Side-chain changes in a minibinder against YodB

The starting design is an 87-residue helical minibinder that lays its second helix across the bacterial HTH-type transcriptional regulator YodB. All structures and changes in binding here come from computation, not measurement.

Target: MGGEGSKTAEPIATASRSPTAADRTATAADFGPSNAESGPASPTAAGARCEREPCCSLYHQAVELIGKRWTGAIILVLMPGPLRFCEIKRLVPQLSDRLLSERLKELEAEGIVERRELRDSPPRVEYTLTDKGRALEPVVRALKRWAHAWL

Starting binder: QNYSEEELEELEELREEFMKIADSYEKILEDEDLSPQLLRAAKYLFEFFLEDVEFVAKKAEEDEEWRELRRRFEKIKEKFNEREKNQ

Computed backbone of the complex, before any changes:
Amino acid sequence: MGGEGSKTAEPIATASRSPTAADRTATAADFGPSNAESGPASPTAAGARCEREPCCSLYHQAVELIGKRWTGAIILVLMPGPLRFCEIKRLVPQLSDRLLSERLKELEAEGIVERRELRDSPPRVEYTLTDKGRALEPVVRALKRWAHAWL
Amino acid sequence: QNYSEEELEELEELREEFMKIADSYEKILEDEDLSPQLLRAAKYLFEFFLEDVEFVAKKAEEDEEWRELRRRFEKIKEKFNEREKNQ
């Protein structure tokens, strides 16, 4: 989007009061479509540099996700391959059934864990990391290195 | 290597936590019917914790209780390797 910022003459005092479809982004920090802060991801239309986008939103989401209690442990035990619910509990015995179920649903919703129903006899359910989930391994390793150096 | 009283207390608390971790893995390894998937995941998680044990044990190399704990973790590691070969 090359049309931005090219003119700094004072545009605009007059036109900015009219409500338009673009006014849904309503704040001074909102340029054009897609801001609504946490808002839509329209700027994935590529060309937008992140000048005014709050990269904090994605960073905050990642930190909140990884830092939720027991989430890191669940991700770690799934790194080598799929496990059943009871097998995850055996490796993280501090988790209650309720909390583990809640965390697994959250991780599914984030696209980090995939729940598979195997058509065995009897039927079995396994949990595995997606490619998105596996991409967290280097992040976990970096946190460990940091902790060793500073804690 | 001058550790404050507070640092020595933290080391002792860590040692106690690591002993509980060792208890847990020894108990897991008593189960002869672990699935291959569970064994692989248990070993992976154990090795992740072993890195912490080795890191902290360097701070207490001359403490016999820490040396004994390290030997205990080495035995657990050997058992995982043996079980994995017999999959």

Binder Leu38, Ala41, Tyr44, Leu45 and Phe48 cover a largely hydrophobic target surface that includes Leu76, Val77, Leu83 and Leu91. On one side, binder Asp31 pairs with target Arg90; on the other, binder Glu51 and Asp52 meet target Arg141 and Lys144. Each candidate is compared with the parent sequence, meaning the best design so far. Changes are always in the binder, and the residues they touch are the target's.

1. L45F/E51D changes Leu45, which rests on Leu76 and Val77, and Glu51, which forms salt bridges with Arg141 and Lys144. The way I see it, this is a predicted loss for binding. Phe45 adds Ala73, but Asp51 keeps only Lys144, probably being too short to reach both charges.

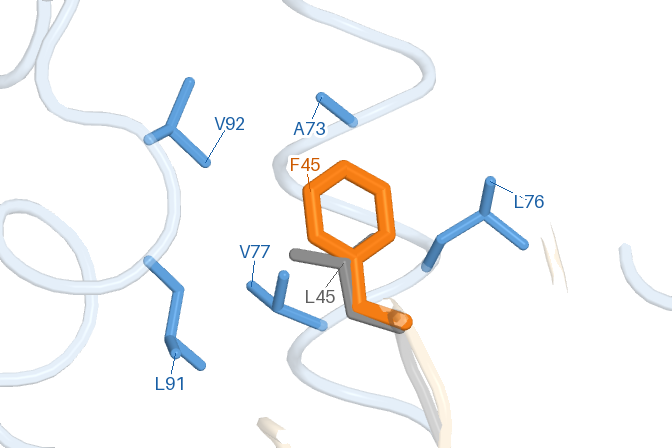
L45F near target Ala73, Leu76 and Val77, with the old side chain gray, the new one orange and target residues blue. Throughout, dashed lines are the polar contacts of just the one model drawn; the discussion ignores those that don't recur across predictions.

2. D31G/F55S replaces Asp31, paired with Arg90, and Phe55, which lies against His148. Grafting these onto the parent sequence loosens its predicted grip. Ser55 still touches His148, while Gly31 has no lasting contact, so the missing salt bridge is a plausible cause.

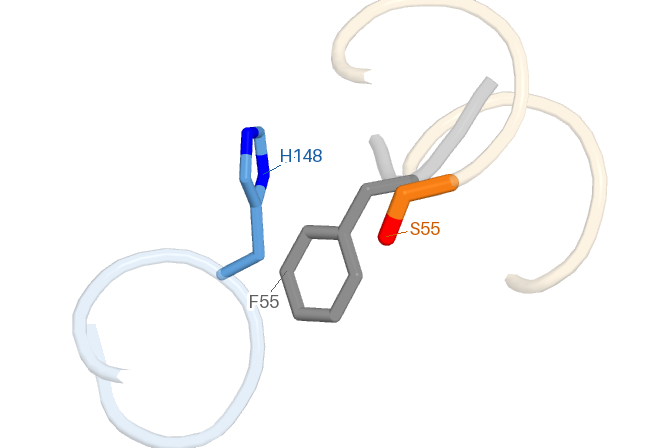
F55S beside target His148.

3. S35P/F55E changes Ser35, hydrogen-bonded to Glu87, and Phe55 on His148. Basically, this pushes predicted binding sharply downward. Glu55 stays against His148, but Pro35 gives up the hydrogen bond and may also constrain the loop leading into the binding helix.

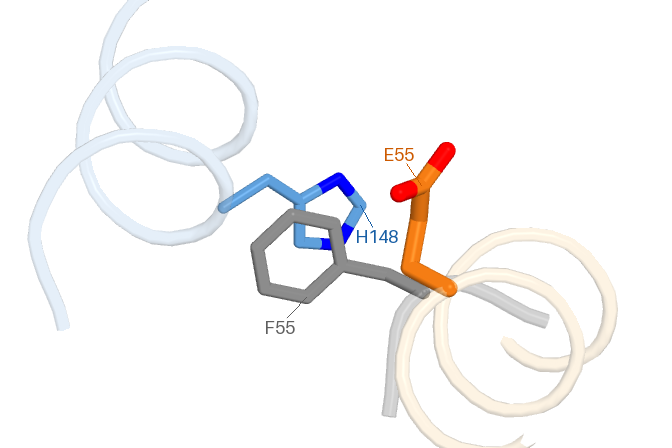
F55E beside target His148.

4. D31Q/D52T removes two acids: Asp31 pairs with Arg90, and Asp52 pairs with Lys144 and hydrogen-bonds to His148. I read this as a large predicted loss. Gln31 and Thr52 hydrogen-bond to Arg90 and His148 respectively, but both original salt bridges disappear. Neutral polar groups seem poor substitutes for these charges.

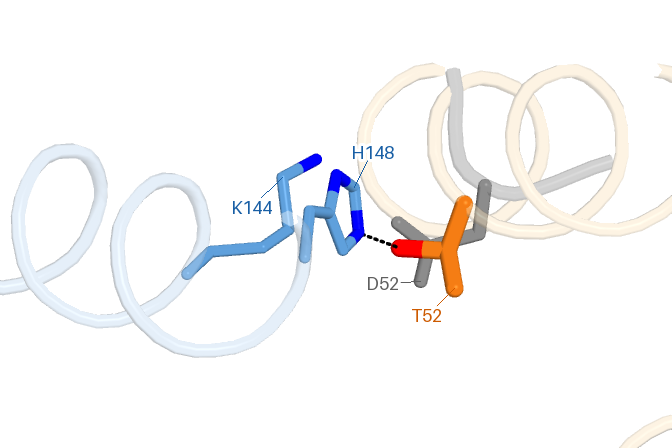
D52T with target Lys144 and His148.

5. A41S/E51Y changes Ala41, tucked against Leu83, and the doubly paired Glu51. The modelled grip becomes much looser. No reliable placement of the binder emerges, so I can only guess that a hydroxyl in a greasy spot, the lost charge, or both are responsible.

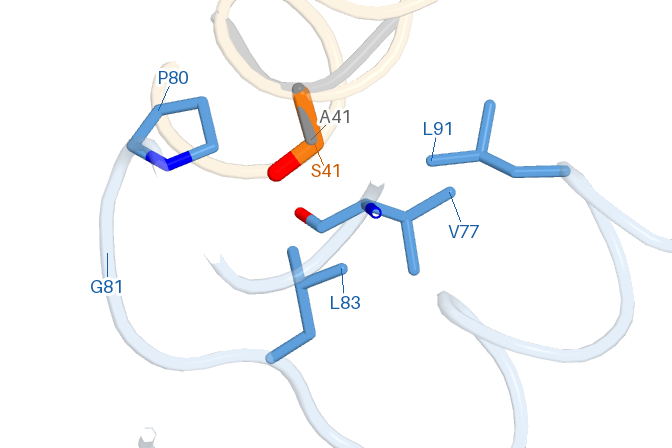
A41S laid onto the earlier pose, near target Val77, Pro80, Leu83 and Leu91.

6. L38K/Y44L replaces Leu38, against Glu87, Arg90 and Leu91, and Tyr44, which covers Leu76, Met79 and Pro80 and hydrogen-bonds to Glu137. Predicted binding moves downward. Lys38 gains a salt bridge to Glu87 but leaves Leu91, and Leu44 retains only Pro80. The new ion pair apparently cannot repay the lost packing.

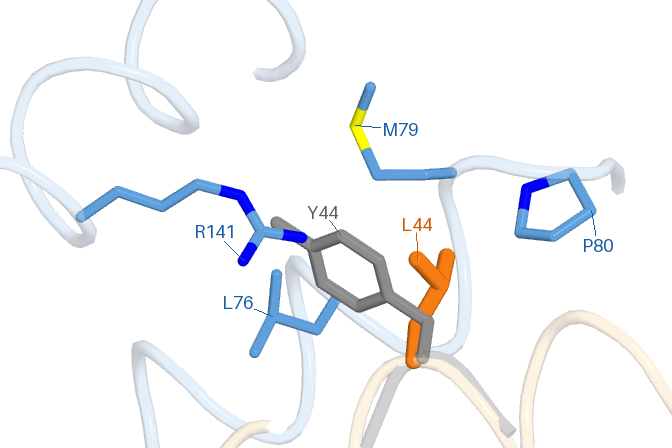
Y44L among target Leu76, Met79, Pro80 and Arg141.

7. L45I/E51Q revisits Leu45 on Leu76 and Val77, and Glu51 between Arg141 and Lys144. This is a large loss for predicted binding. Ile45 keeps the same partners, whereas Gln51 merely leans on Lys144. I suspect the missing charge, though isoleucine's branching could also disturb the helix.

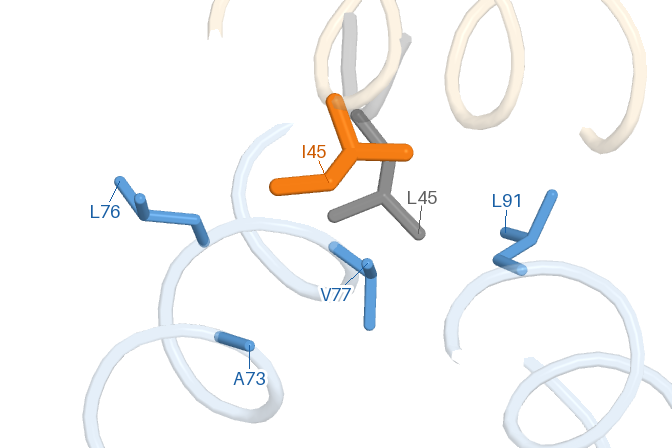
L45I near target Ala73, Leu76, Val77 and Leu91.

8. Y44F/D52Q removes the Tyr44 hydroxyl that bonds to Glu137 and replaces Asp52, the partner of Lys144 and His148. Grafting these on greatly loosens the predicted grip. The binder's position is too uncertain for contacts to explain the result.

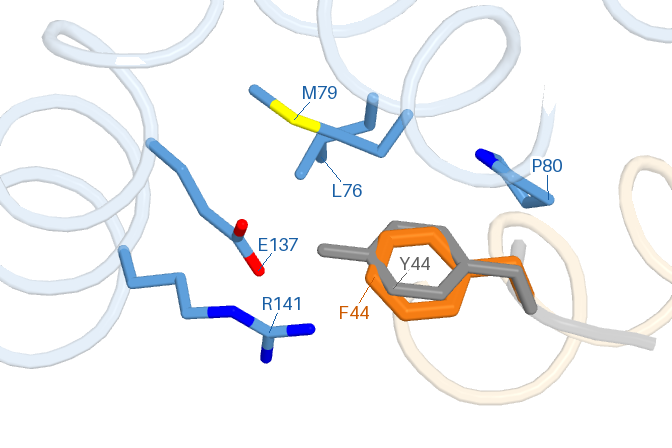
Y44F with target Leu76, Met79, Pro80 and Glu137.

9. Q37E/E51A changes Gln37, which only grazes Pro82 and Leu83, and Glu51 with its two salt bridges. Basically, predicted binding drops steeply. Glu37 remains peripheral, and Ala51 just brushes Lys144 and His148, making the lost salt bridges the likelier cause.

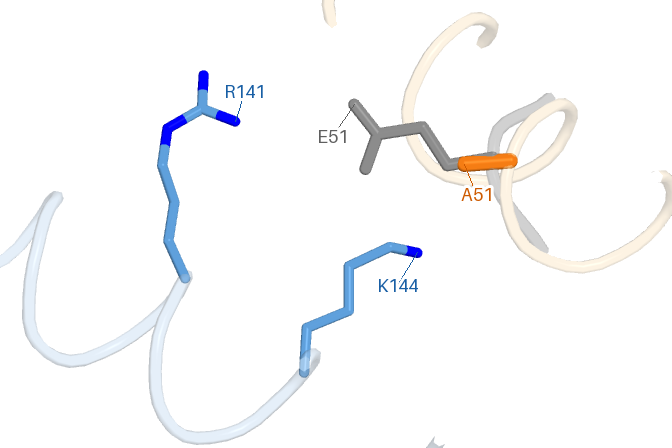
E51A facing target Arg141 and Lys144.

10. L14R/L45Y changes Leu14, in the first helix without a stable target contact, and Leu45 on Leu76 and Val77. The way I see it, this is a predicted gain, and it becomes the parent sequence. Arg14 only skims Leu151, while Tyr45 keeps leucine's partners in a shifted pose. The broader ring may cover them better, but the contacts don't settle why.

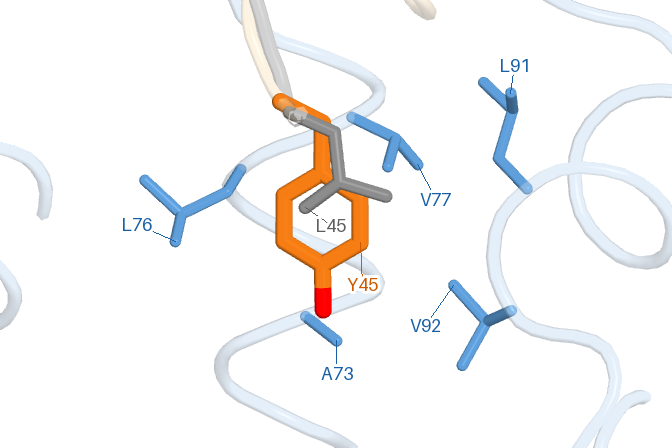
L45Y near target Ala73, Leu76, Val77 and Leu91.

11. Y44F/W66F changes Tyr44, now hydrogen-bonded to both Glu137 and Arg141, and Trp66, which has no regular target contact. The predicted grip is essentially unchanged, so the parent sequence stays. Phe44 loses those bonds but still covers Leu76, Met79 and Pro80, and Phe66 stays out of contact. The ring seems to matter more than the hydroxyl, which casts suspicion on D52Q in candidate 8, although the backgrounds differ.

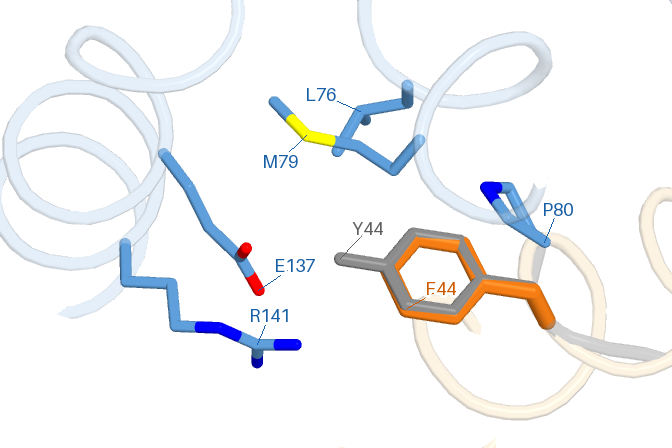
Y44F with target Leu76, Met79, Pro80, Glu137 and Arg141.

12. D31W/Y45L replaces the Asp31 paired with Arg90 and returns Tyr45, on Leu76 and Val77, to leucine. This pushes predicted binding downward. Trp31 lies against Arg90 without its predecessor's salt bridge, and Leu45 holds the same partners with less surface. Either could account for the drop.

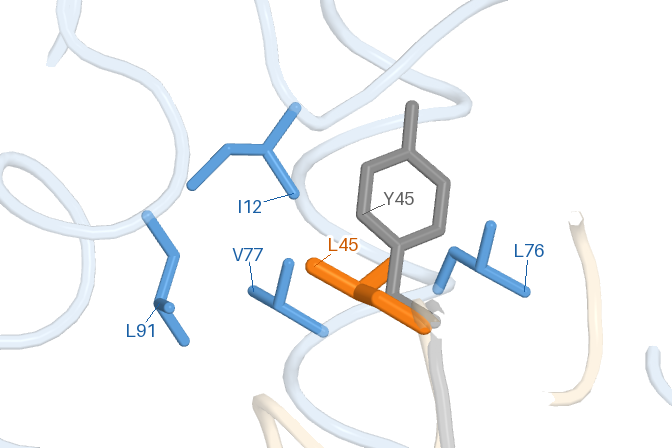
Y45L near target Leu76, Val77 and Leu91.

13. R14F/F55R changes Arg14, in faint contact with Leu151, and Phe55 on His148. I'd call this a predicted non-event, and neither change is kept. Phe14 makes no consistent contact, while Arg55 touches His148 and hydrogen-bonds to its backbone. Unless the effects cancel, both positions appear tolerant, hinting that Tyr45 drove candidate 10.

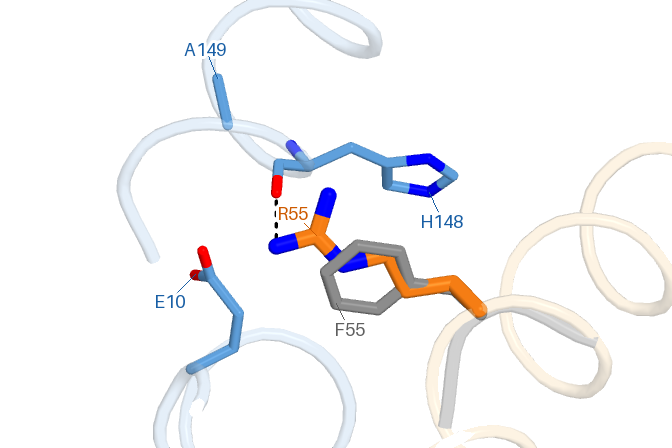
F55R near target His148 and Ala149.

14. R14Y/E51M alters Arg14, at the edge of Leu151, and Glu51, still paired with Arg141 and Lys144. Grafting these on loosens the modelled grip. Tyr14 finds no regular partner, and Met51 rests on Lys144 without a salt bridge. A long side chain apparently cannot stand in for the acid.

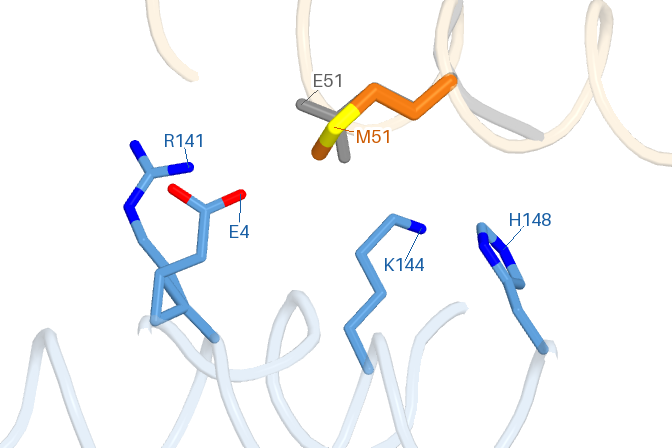
E51M with target Arg141, Lys144 and His148.

15. L34I/L38Y changes Leu34, which brushes Arg90, and Leu38, now against Glu87 and Leu91. Basically, predicted binding goes down. Ile34 remains marginal, and Tyr38 adds packing against Arg90. The contacts offer no explanation; the hydroxyl or the altered loop might fit poorly.

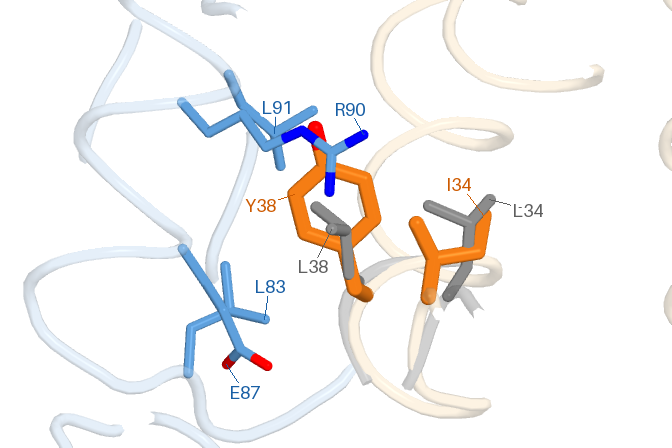
L38Y and L34I near target Leu83, Glu87, Arg90 and Leu91.

16. D31E/R40E lengthens Asp31, the partner of Arg90, and reverses the charge of Arg40, which grazes Pro80. As I see it, this is a predicted loss. Glu31 preserves the salt bridge and Glu40 settles against Pro80, so the cause is unclear. A more flexible ion pair or the charge reversal could be costly.

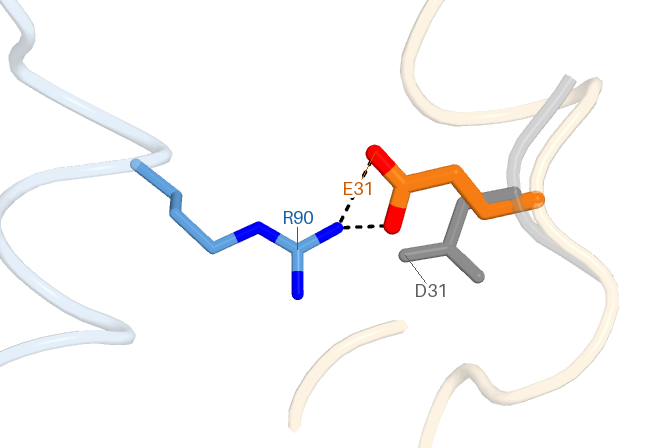
D31E beside target Arg90.

17. L38F/F55S changes Leu38 on Glu87 and Leu91, and Phe55 on His148. Grafting these on improves the predicted grip, and both join the parent sequence. Phe38 spans Glu87, Arg90 and Leu91, Ser55 retains His148, and binder Phe48 regains target Val140. A purely hydrophobic ring may suit position 38, but Tyr38 had the same partners, and neither change is tested alone.

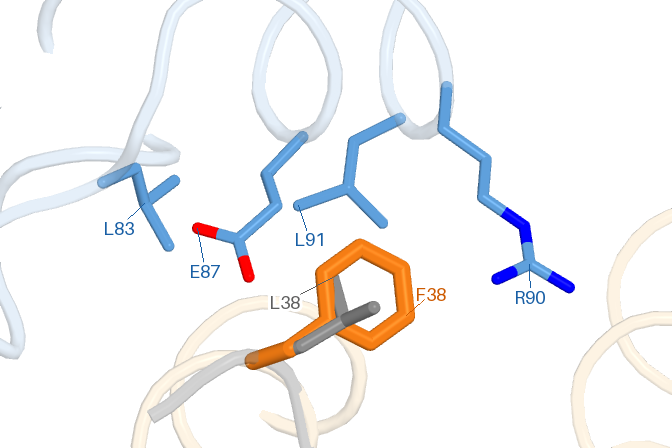
L38F near target Leu83, Glu87, Arg90 and Leu91.

18. E17Q/S24N changes binder Glu17, which lies against target Arg17 and hydrogen-bonds to its backbone, and Ser24, which has no persistent contact. Predicted binding goes essentially nowhere, and the parent sequence stays. Gln17 lets go, while Asn24 lightly touches Arg90, Leu91 and Pro93. These first-helix contacts probably contribute little.

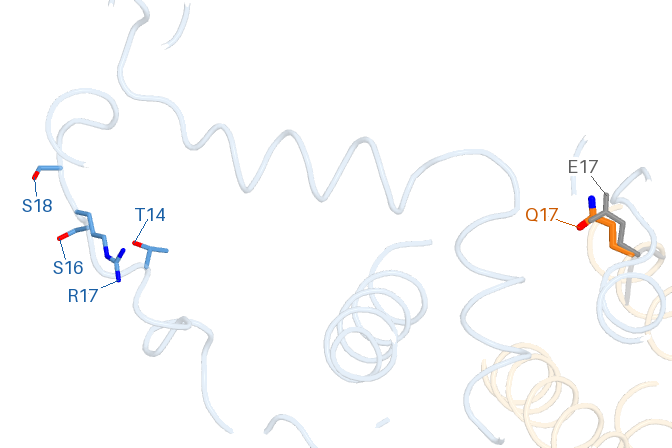
E17Q near target Thr14, Ser16, Arg17 and Ser18.

The best design is candidate 17, carrying L14R/L38F/L45Y/F55S. It is predicted to bind far better than the start, with a confidently modelled interface.

Final binder: QNYSEEELEELEERREEFMKIADSYEKILEDEDLSPQFLRAAKYYFEFFLEDVESVAKKAEEDEEWRELRRRFEKIKEKFNEREKNQ

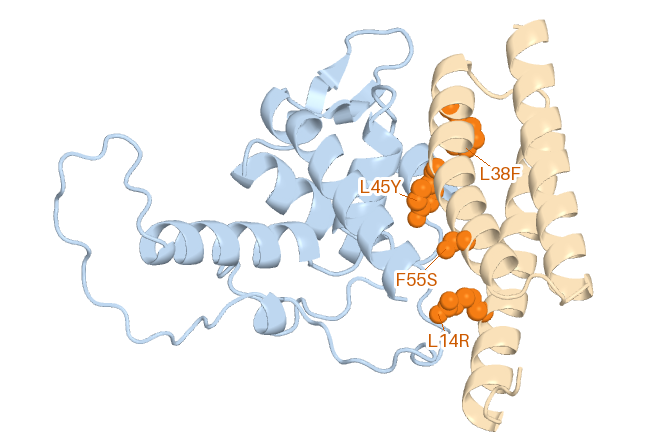
The final complex, with the target pale blue, the binder pale orange and side chains that differ from the start as orange spheres.

For this target, the predictions favor an aromatic face along the binder's second helix: Phe38 against target Glu87, Arg90 and Leu91; tyrosine or phenylalanine at 44 over Leu76, Met79 and Pro80; and Tyr45 on Ala73, Leu76 and Val77. Binder Ala41 sits on target Leu83, and binder Phe48, never varied, reaches Leu76, Val140, Arg141 and Lys144.

They also favor acids flanking that face: binder Asp31 for target Arg90, Glu51 for Arg141, and Asp52 for Lys144 and His148. Every candidate that changes one of these is predicted to bind worse, though always with a second change present. Binder positions 14 and 55 look more permissive. On this evidence, avoid neutralizing or resizing the three acids, trading aromatic packing for a smaller or charged side chain at 38 or 44, and putting proline at 35.